The target was a phage gp6-like head-tail connector protein.

Target sequence: MTALLTLEEIKAHLRVDHDADDDMLMDKVRQATAVLLAYIQGSRDKVIREDGELIQGEALTRMKGAAMRLTGMLYRNPDLAEREELLQGELPFSVSVLIYDLRCPTVL

Starting binder, a 77-residue minibinder: SLKRDVEELFRKLNDGELTEKQAIEKIKELLRKGYEPEDIIREMRRILRRYSDDEEYRRLFVRNFIRLIREAIEELQ

The predicted pose of the binder on its target:
Amino acid sequence: MTALLTLEEIKAHLRVDHDADDDMLMDKVRQATAVLLAYIQGSRDKVIREDGELIQGEALTRMKGAAMRLTGMLYRNPDLAEREELLQGELPFSVSVLIYDLRCPTVL
Amino acid sequence: SLKRDVEELFRKLNDGELTEKQAIEKIKELLRKGYEPEDIIREMRRILRRYSDDEEYRRLFVRNFIRLIREAIEELQ
Repeated sequence: MTALLTLEEIKAHLRVDHDADDDMLMDKVRQATAVLLAYIQGSRDKVIREDGELIQGEALTRMKGAAMRLTGMLYRNPDLAEREELLQGELPFSVSVLIYDLRCPTVL
Repeated sequence: SLKRDVEELFRKLNDGELTEKQAIEKIKELLRKGYEPEDIIREMRRILRRYSDDEEYRRLFVRNFIRLIREAIEELQ
């Protein structure tokens, strides 16, 4: 399953210095990845290739930032993944600000 | 007060407590109190300058916040 972040990246971001949660962290990274790629819809192709390789650039940089924020929220609040809003593709505002433009190119 | 109300809204937005739809409802509450949109935006910019040195994040936050204010105004009409 596609992941926008490596285990090393997310552990560094959250400052997790033990290995006890490694599998859970990567599960949350994969959940966040799926939600974020769905959120940007057709712009998915600007971030990931057909073979699963990530496309370096501003879009990926923003998507990684969003993934770090969302994964952190999921890690601290496991019930968030089951919330109706997230299942319907609604994002916390602090996450969506980073990637809204990928979905809607210009907002005044 | 405007300052206190916008600081509380910022905290909720920044901490991930609100989706966009929930943020729109909170903005409607501020508009119903009689605060002007431009005053709400000005106060939010002031808070962001204190909070973050990241100009790109501040720009994206404000751009999206203004979009939500326009949506809130539209829904109140």

All structures and changes in binding described here were predicted, not measured.

## Design 1: L68→Y

L68→Y was predicted to leave the binder holding the target less tightly. In binder helix 4, both leucine and tyrosine rested against the target's F93. Elsewhere, binder L18 lost its backbone hydrogen bond to F93 and binder K21 its salt bridge to target E90. The larger ring may have nudged that neighboring patch out of place. The starting binder remained the baseline.

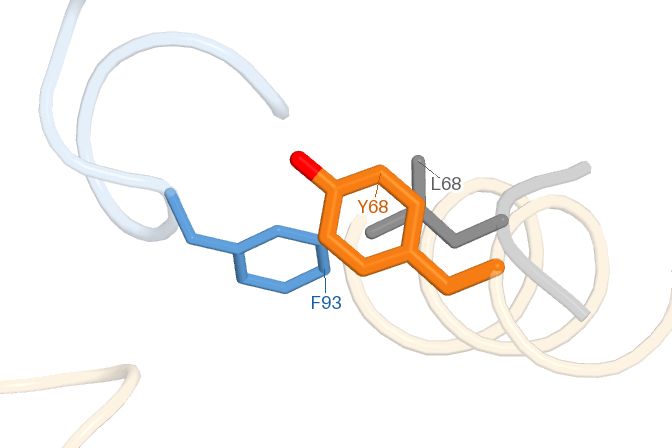
L68→Y beside target F93, with the old side chain in gray, the new one in orange and target residues in blue. Dashes in these pictures mark polar contacts in a single prediction; the discussion ignores those that don't recur across predictions.

## Design 2: E17→K

With E17→K, the model expected the baseline to be roughly matched as a binder. This loop glutamate had no stable partner, and lysine only grazed target R83, which may be why reversing the charge mattered so little. E17 stayed.

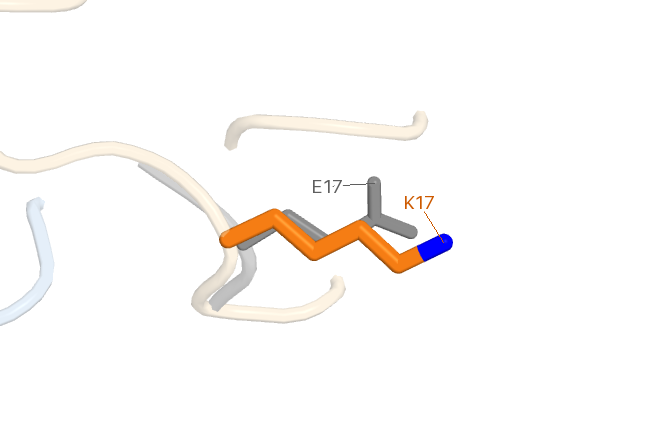
E17→K, with no target residue near enough to draw.

## Design 3: D15→Q

D15→Q was classed as affinity-neutral in the prediction. Both side chains brushed target M73 from helix 1, so the acidic charge seemed to contribute little. The baseline was unchanged.

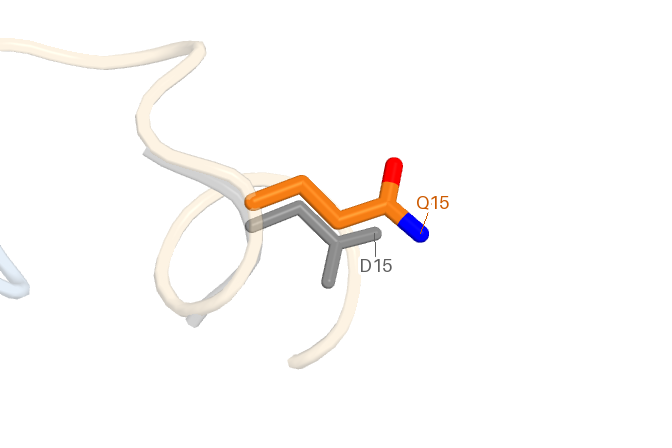
D15→Q, with no target residue within drawing range.

## Design 4: T19→N

Bearing T19→N, the binder was predicted to bind more strongly. The loop threonine had lain against target E85 and E90 and hydrogen-bonded to E90, while asparagine kept only the packing with E90. An amide is a reasonable neighbor for a carboxylate, but these contacts did not explain the gain. This became the baseline.

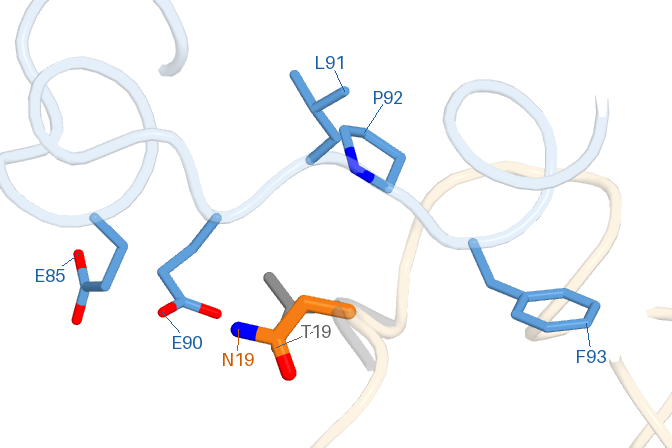
T19→N near target E85, E90 and F93.

## Design 5: L13→K/L60→M/L68→R

L13→K/L60→M/L68→R left predicted binding far weaker, and the binder could not be placed reliably. L13, in helix 1, and L68 had both met target F93, while L60 in helix 4 had met target R62 and L98. Putting two charges around a hydrophobic ring was a plausible cause, though no substitution was isolated. All three were dropped.

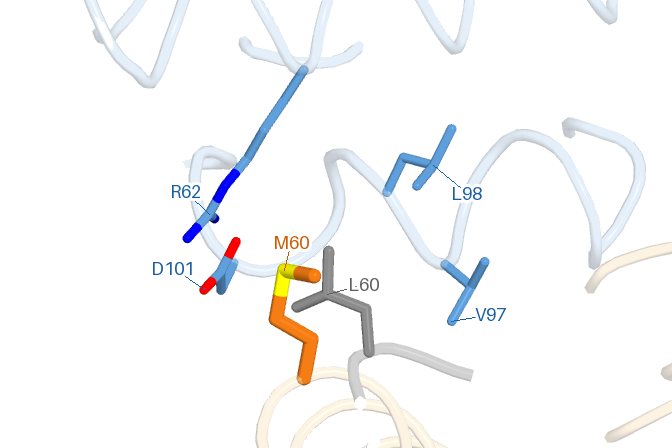
L60→M among target R62, V97, L98 and D101.

## Design 6: L18→I

L18→I gave a computed tie with the baseline. The loop's backbone hydrogen bond to target F93 disappeared, as did the bonds from binder L13 to target S94 and binder K21 to target E90. New hydrogen bonds from binder N14 and Y57 to S94 may have compensated. L18 was retained.

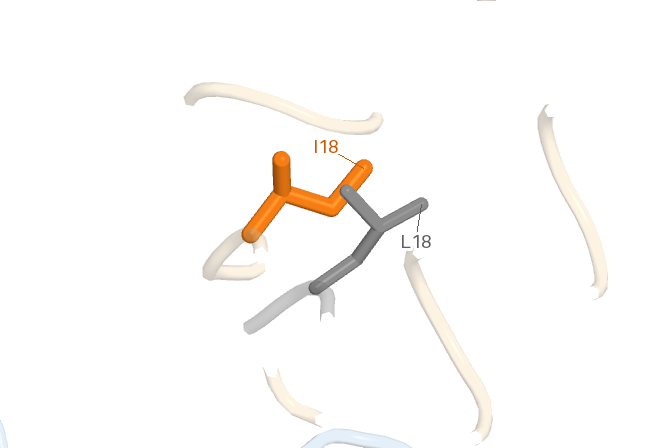
L18→I, with no target residue close enough to show.

## Design 7: N19→T/E56→L

The prediction classed N19→T/E56→L as about neutral for affinity. The restored threonine leaned on target E85 instead of E90. In helix 4, leucine gave up E56's salt bridge to target R62 but also removed its repulsion with target E58. Gains and losses may have canceled, and the baseline stood.

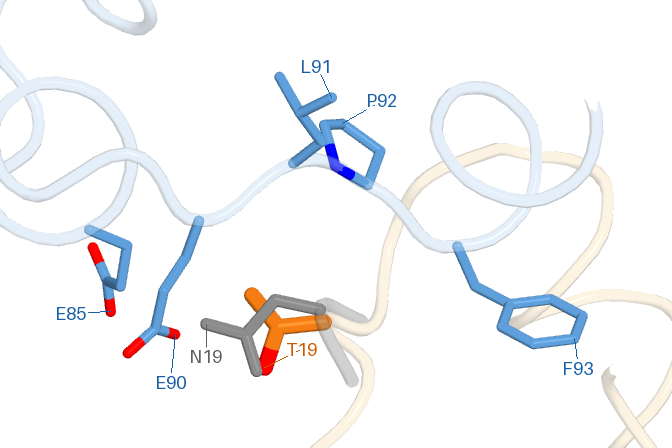
N19→T near target E85, E90 and F93.

## Design 8: G16→M/N19→K

Carrying G16→M/N19→K, the binder was expected to bind much less strongly. Lysine reached target E85 and E90, but methionine lost the loop glycine's light contacts with target M73, P92 and S94. Binder L13 and K21 also lost their bonds to target S94 and E90. Glycine permits backbone angles that other residues resist, so the loop may have been strained. Neither substitution was kept.

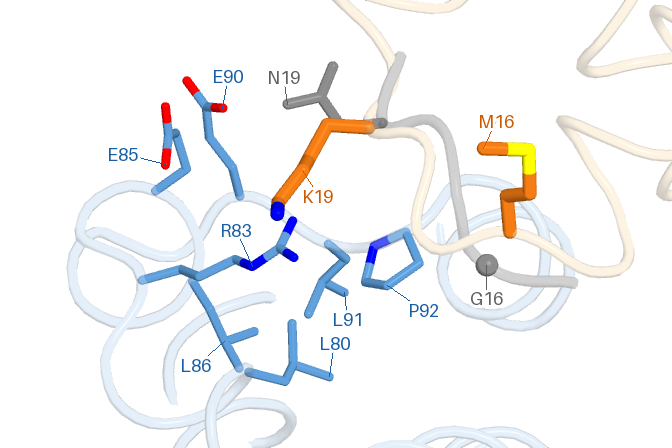
G16→M/N19→K near target R83, E85, E90 and P92.

## Design 9: K21→R/R63→S

K21→R/R63→S left modelled binding about as tight as before. Two salt bridges vanished, from K21 in helix 2 to target E90 and from R63 in helix 4 to target D101. Water competes well for exposed charges, which could explain the tolerance. The baseline was kept.

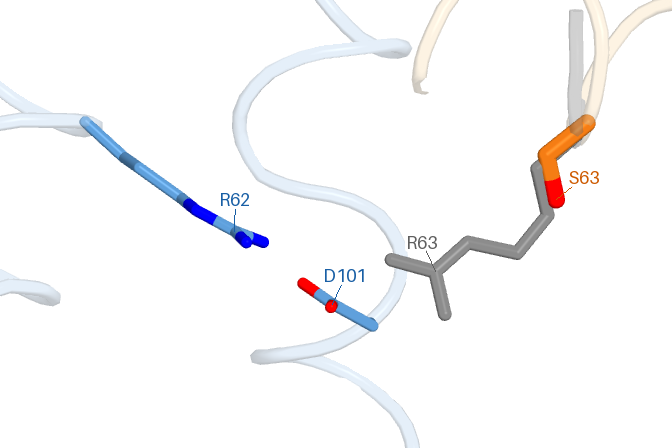
R63→S beside target R62 and D101.

## Design 10: G16→I/R67→Q

Against G16→I/R67→Q, the baseline was predicted to be much the better binder. Isoleucine gained contacts with target L80, R83, L86 and P92, but binder L13, L18 and K21 lost their bonds to target S94, F93 and E90. In helix 4, glutamine lost R67's contact with target Y100. Either substitution could have been responsible, and both were discarded.

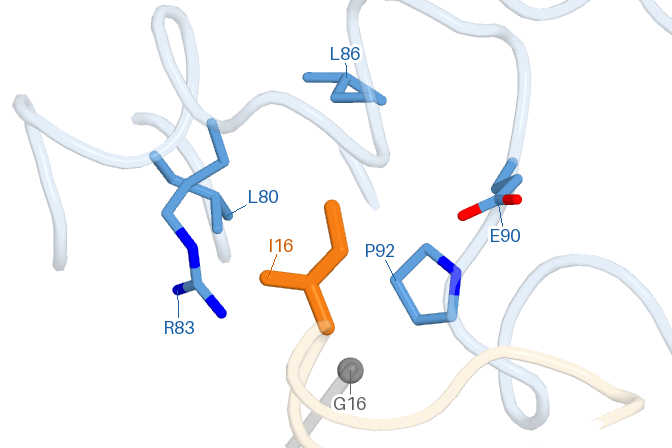
G16→I near target L80, R83, L86 and P92, with the old binder overlaid on the new pose.

## Design 11: E20→I/N64→E/L68→I

E20→I/N64→E/L68→I was computed to be affinity-reducing. I20 in helix 2 and E64 in helix 4 both settled against target Y100, and I68 still met target F93, while binder K21 lost its salt bridge. E64 also sat where asparagine had, against target F93 and V97, a possibly costly place for a charge. The baseline stayed.

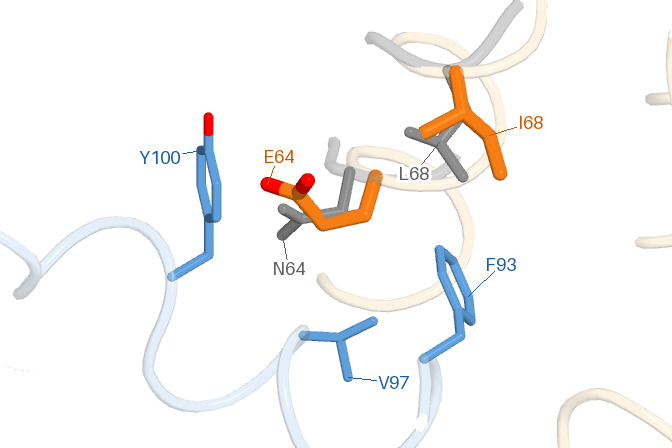
N64→E/L68→I against target F93, V97 and Y100.

## Design 12: S52→D/D53→E

With S52→D/D53→E, the binder was predicted to bind more strongly. Neither loop position had held a steady contact before. Now D52 formed a salt bridge with target R69, and binder Y57 gained a hydrogen bond to the backbone of target S94. Acid near that arginine plausibly helped, although the substitutions were not separated. Both entered the baseline.

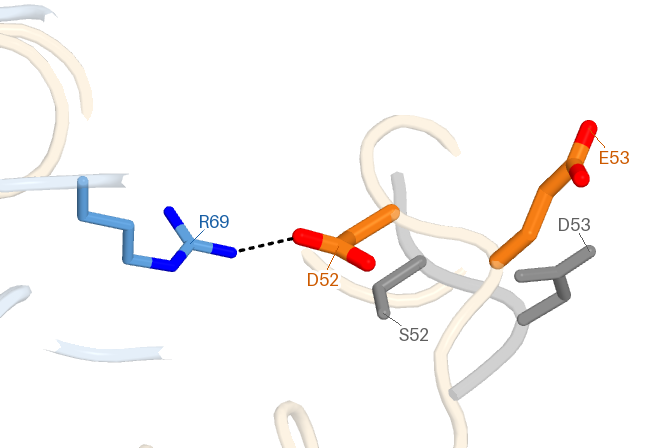
S52→D/D53→E beside target R69.

## Design 13: E56→D/N64→W

E56→D/N64→W loosened predicted binding sharply, and no trustworthy arrangement of the complex emerged. E56 had been close to the like-charged target E58, and N64 had fitted against target F93 and V97. Tryptophan may have been too large for that space, though the aspartate could have contributed. Both were set aside.

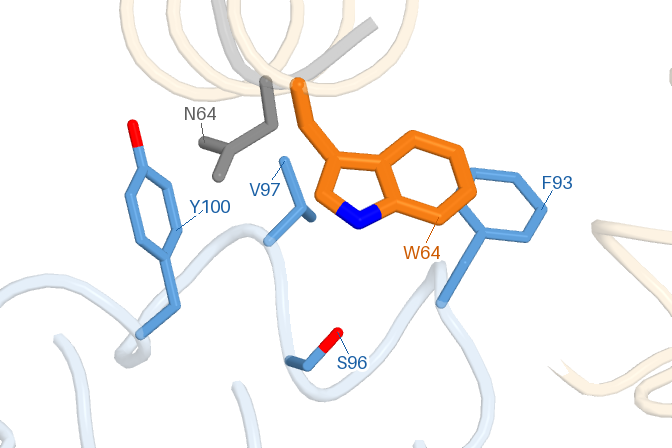
N64→W beside target F93, S96, V97 and Y100.

## Design 14: L13→A/R67→Y

The baseline was expected to far outperform L13→A/R67→Y. Alanine kept the backbone hydrogen bond to target S94 but no longer reached F93, and tyrosine lost arginine's contact with target Y100. Uncovering two aromatic rings probably outweighed the contacts gained elsewhere. The baseline was unchanged.

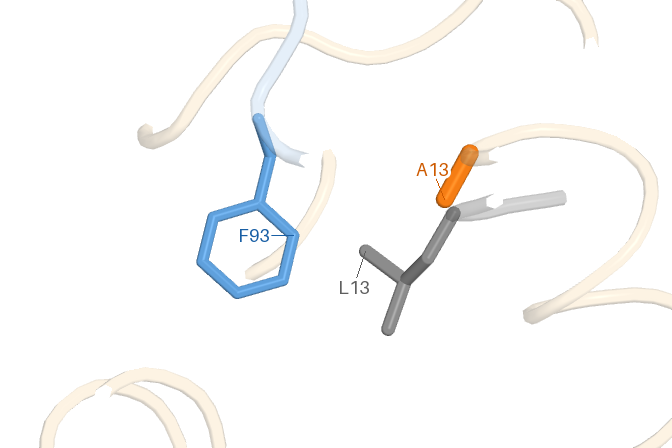
L13→A beside target F93.

## Design 15: N64→M

N64→M was predicted to be strongly affinity-reducing. Methionine kept asparagine's contacts with target F93 and V97 and added Y100, while binder Y57 lost its hydrogen bond to target S94. Like glutamate and tryptophan before it, methionine is larger than asparagine, suggesting limited room here despite the hydrophobic surroundings. N64 stayed.

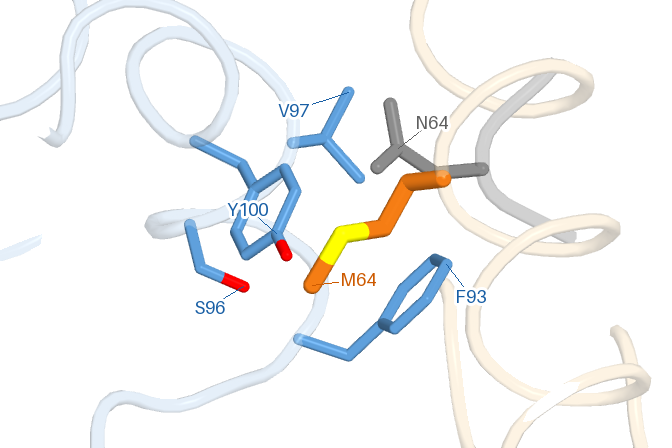
N64→M beside target F93, S96, V97 and Y100.

## Design 16: N14→D/A23→G/R63→K

Bearing N14→D/A23→G/R63→K, the binder gripped the target more strongly in the model. In helix 1, D14 turned a glancing contact with target S94 into a backbone hydrogen bond. K63 kept the salt bridge to target D101 without arginine's close approach to the like-charged target R62. Position 23, in helix 2, had no steady contact either way.

Binder L60 also gained packing with target V97, and binder Y57 traded its hydrogen bond to S94 for packing. No single substitution could be credited, and all three joined the baseline.

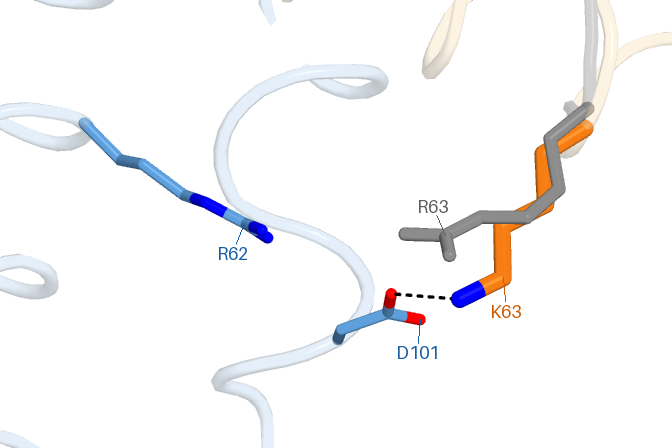
R63→K beside target R62 and D101.

## Design 17: Y57→L/F61→V/L68→R

Y57→L/F61→V/L68→R left the binder predicted to bind far less tightly, in a shifted position. In helix 4, Y57 had spanned target R69, S94, V97 and L98, whereas leucine reached only L98. V61 moved from target F93 to L98, and R68 lay against F93 and Y100. Losing two rings while adding a charge likely spoiled the hydrophobic fit. None was kept.

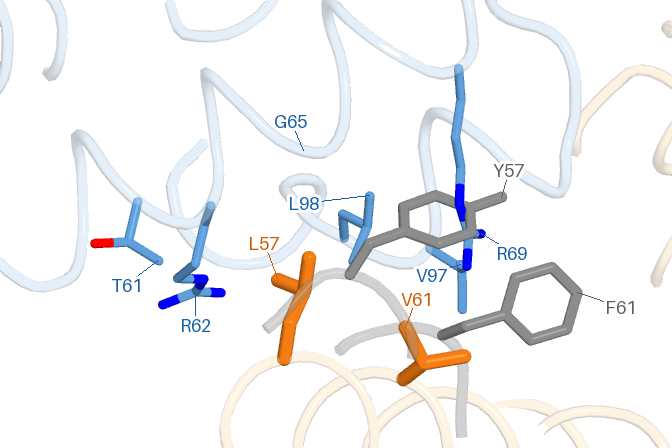
Y57→L/F61→V near target R62, R69, V97 and L98, with the old binder overlaid on the new pose.

## Design 18: D15→E/F65→I/R67→K

Compared with D15→E/F65→I/R67→K, the baseline was by far the stronger predicted binder. E15 still grazed target M73, K67 still met target Y100, and I65 in helix 4 engaged target F93 more than phenylalanine had. These contacts did not account for the loss. The baseline stood.

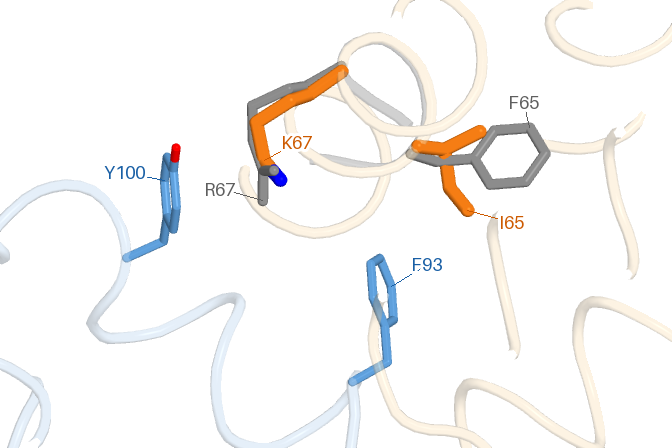
F65→I/R67→K near target F93 and Y100.

## Design 19: F61→G

F61→G was computed to reduce affinity greatly. Phenylalanine had pressed against target F93, while glycine only skimmed F93 and V97. A salt bridge between binder E53 and target R69 was also lost. Removing the ring probably left a cavity, and glycine tends to destabilize helices. F61 stayed.

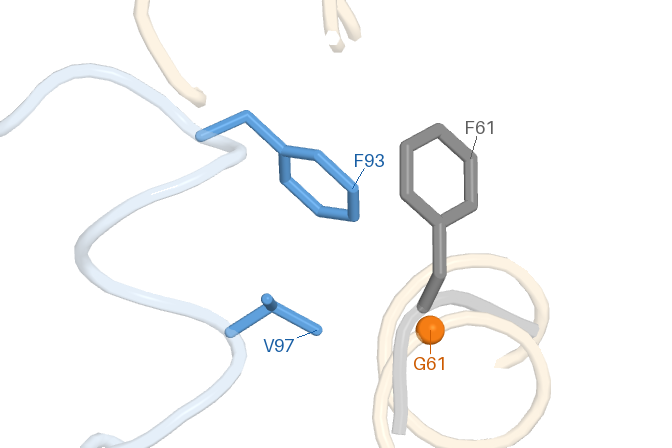
F61→G beside target F93 and V97.

## The best design

Design 16 was the best, with a confidently modelled interface and far stronger predicted binding than the start. It carried N14→D/T19→N/A23→G/S52→D/D53→E/R63→K.

Final sequence: SLKRDVEELFRKLDDGELNEKQGIEKIKELLRKGYEPEDIIREMRRILRRYDEDEEYRRLFVKNFIRLIREAIEELQ

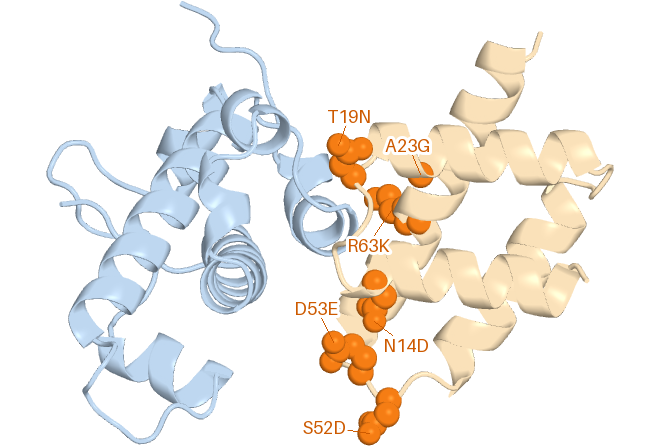
The final complex, with the target in pale blue, the binder in pale orange and side chains that differ from the start as orange spheres.

## What this target wants

The predictions favored a hydrophobic cradle for target F93, built from binder L13, F61 and L68, with Y57 and L60 covering target V97 and L98. They favored compact N64 against target F93 and V97, where it also hydrogen-bonded to the V97 backbone in the final model, and R67 against target Y100. Backbone hydrogen bonds from binder L13, D14 and L18 held target F93 and S94.

Around this core, the models favored asparagine at binder position 19 beside target E90, acidic residues at 52 and 53 near target R69, and lysine at 63 facing target D101. The salt bridges from binder positions 21, 56 and 63 looked dispensable, and positions 15 and 17 each tolerated a change of charge.

The predictions argued against removing the ring at binder position 61, putting a tyrosine at 68, or enlarging N64. On evidence from combined substitutions only, they also disfavored charges at 13 or 68, a bulky replacement for G16, and changes to Y57 or R67.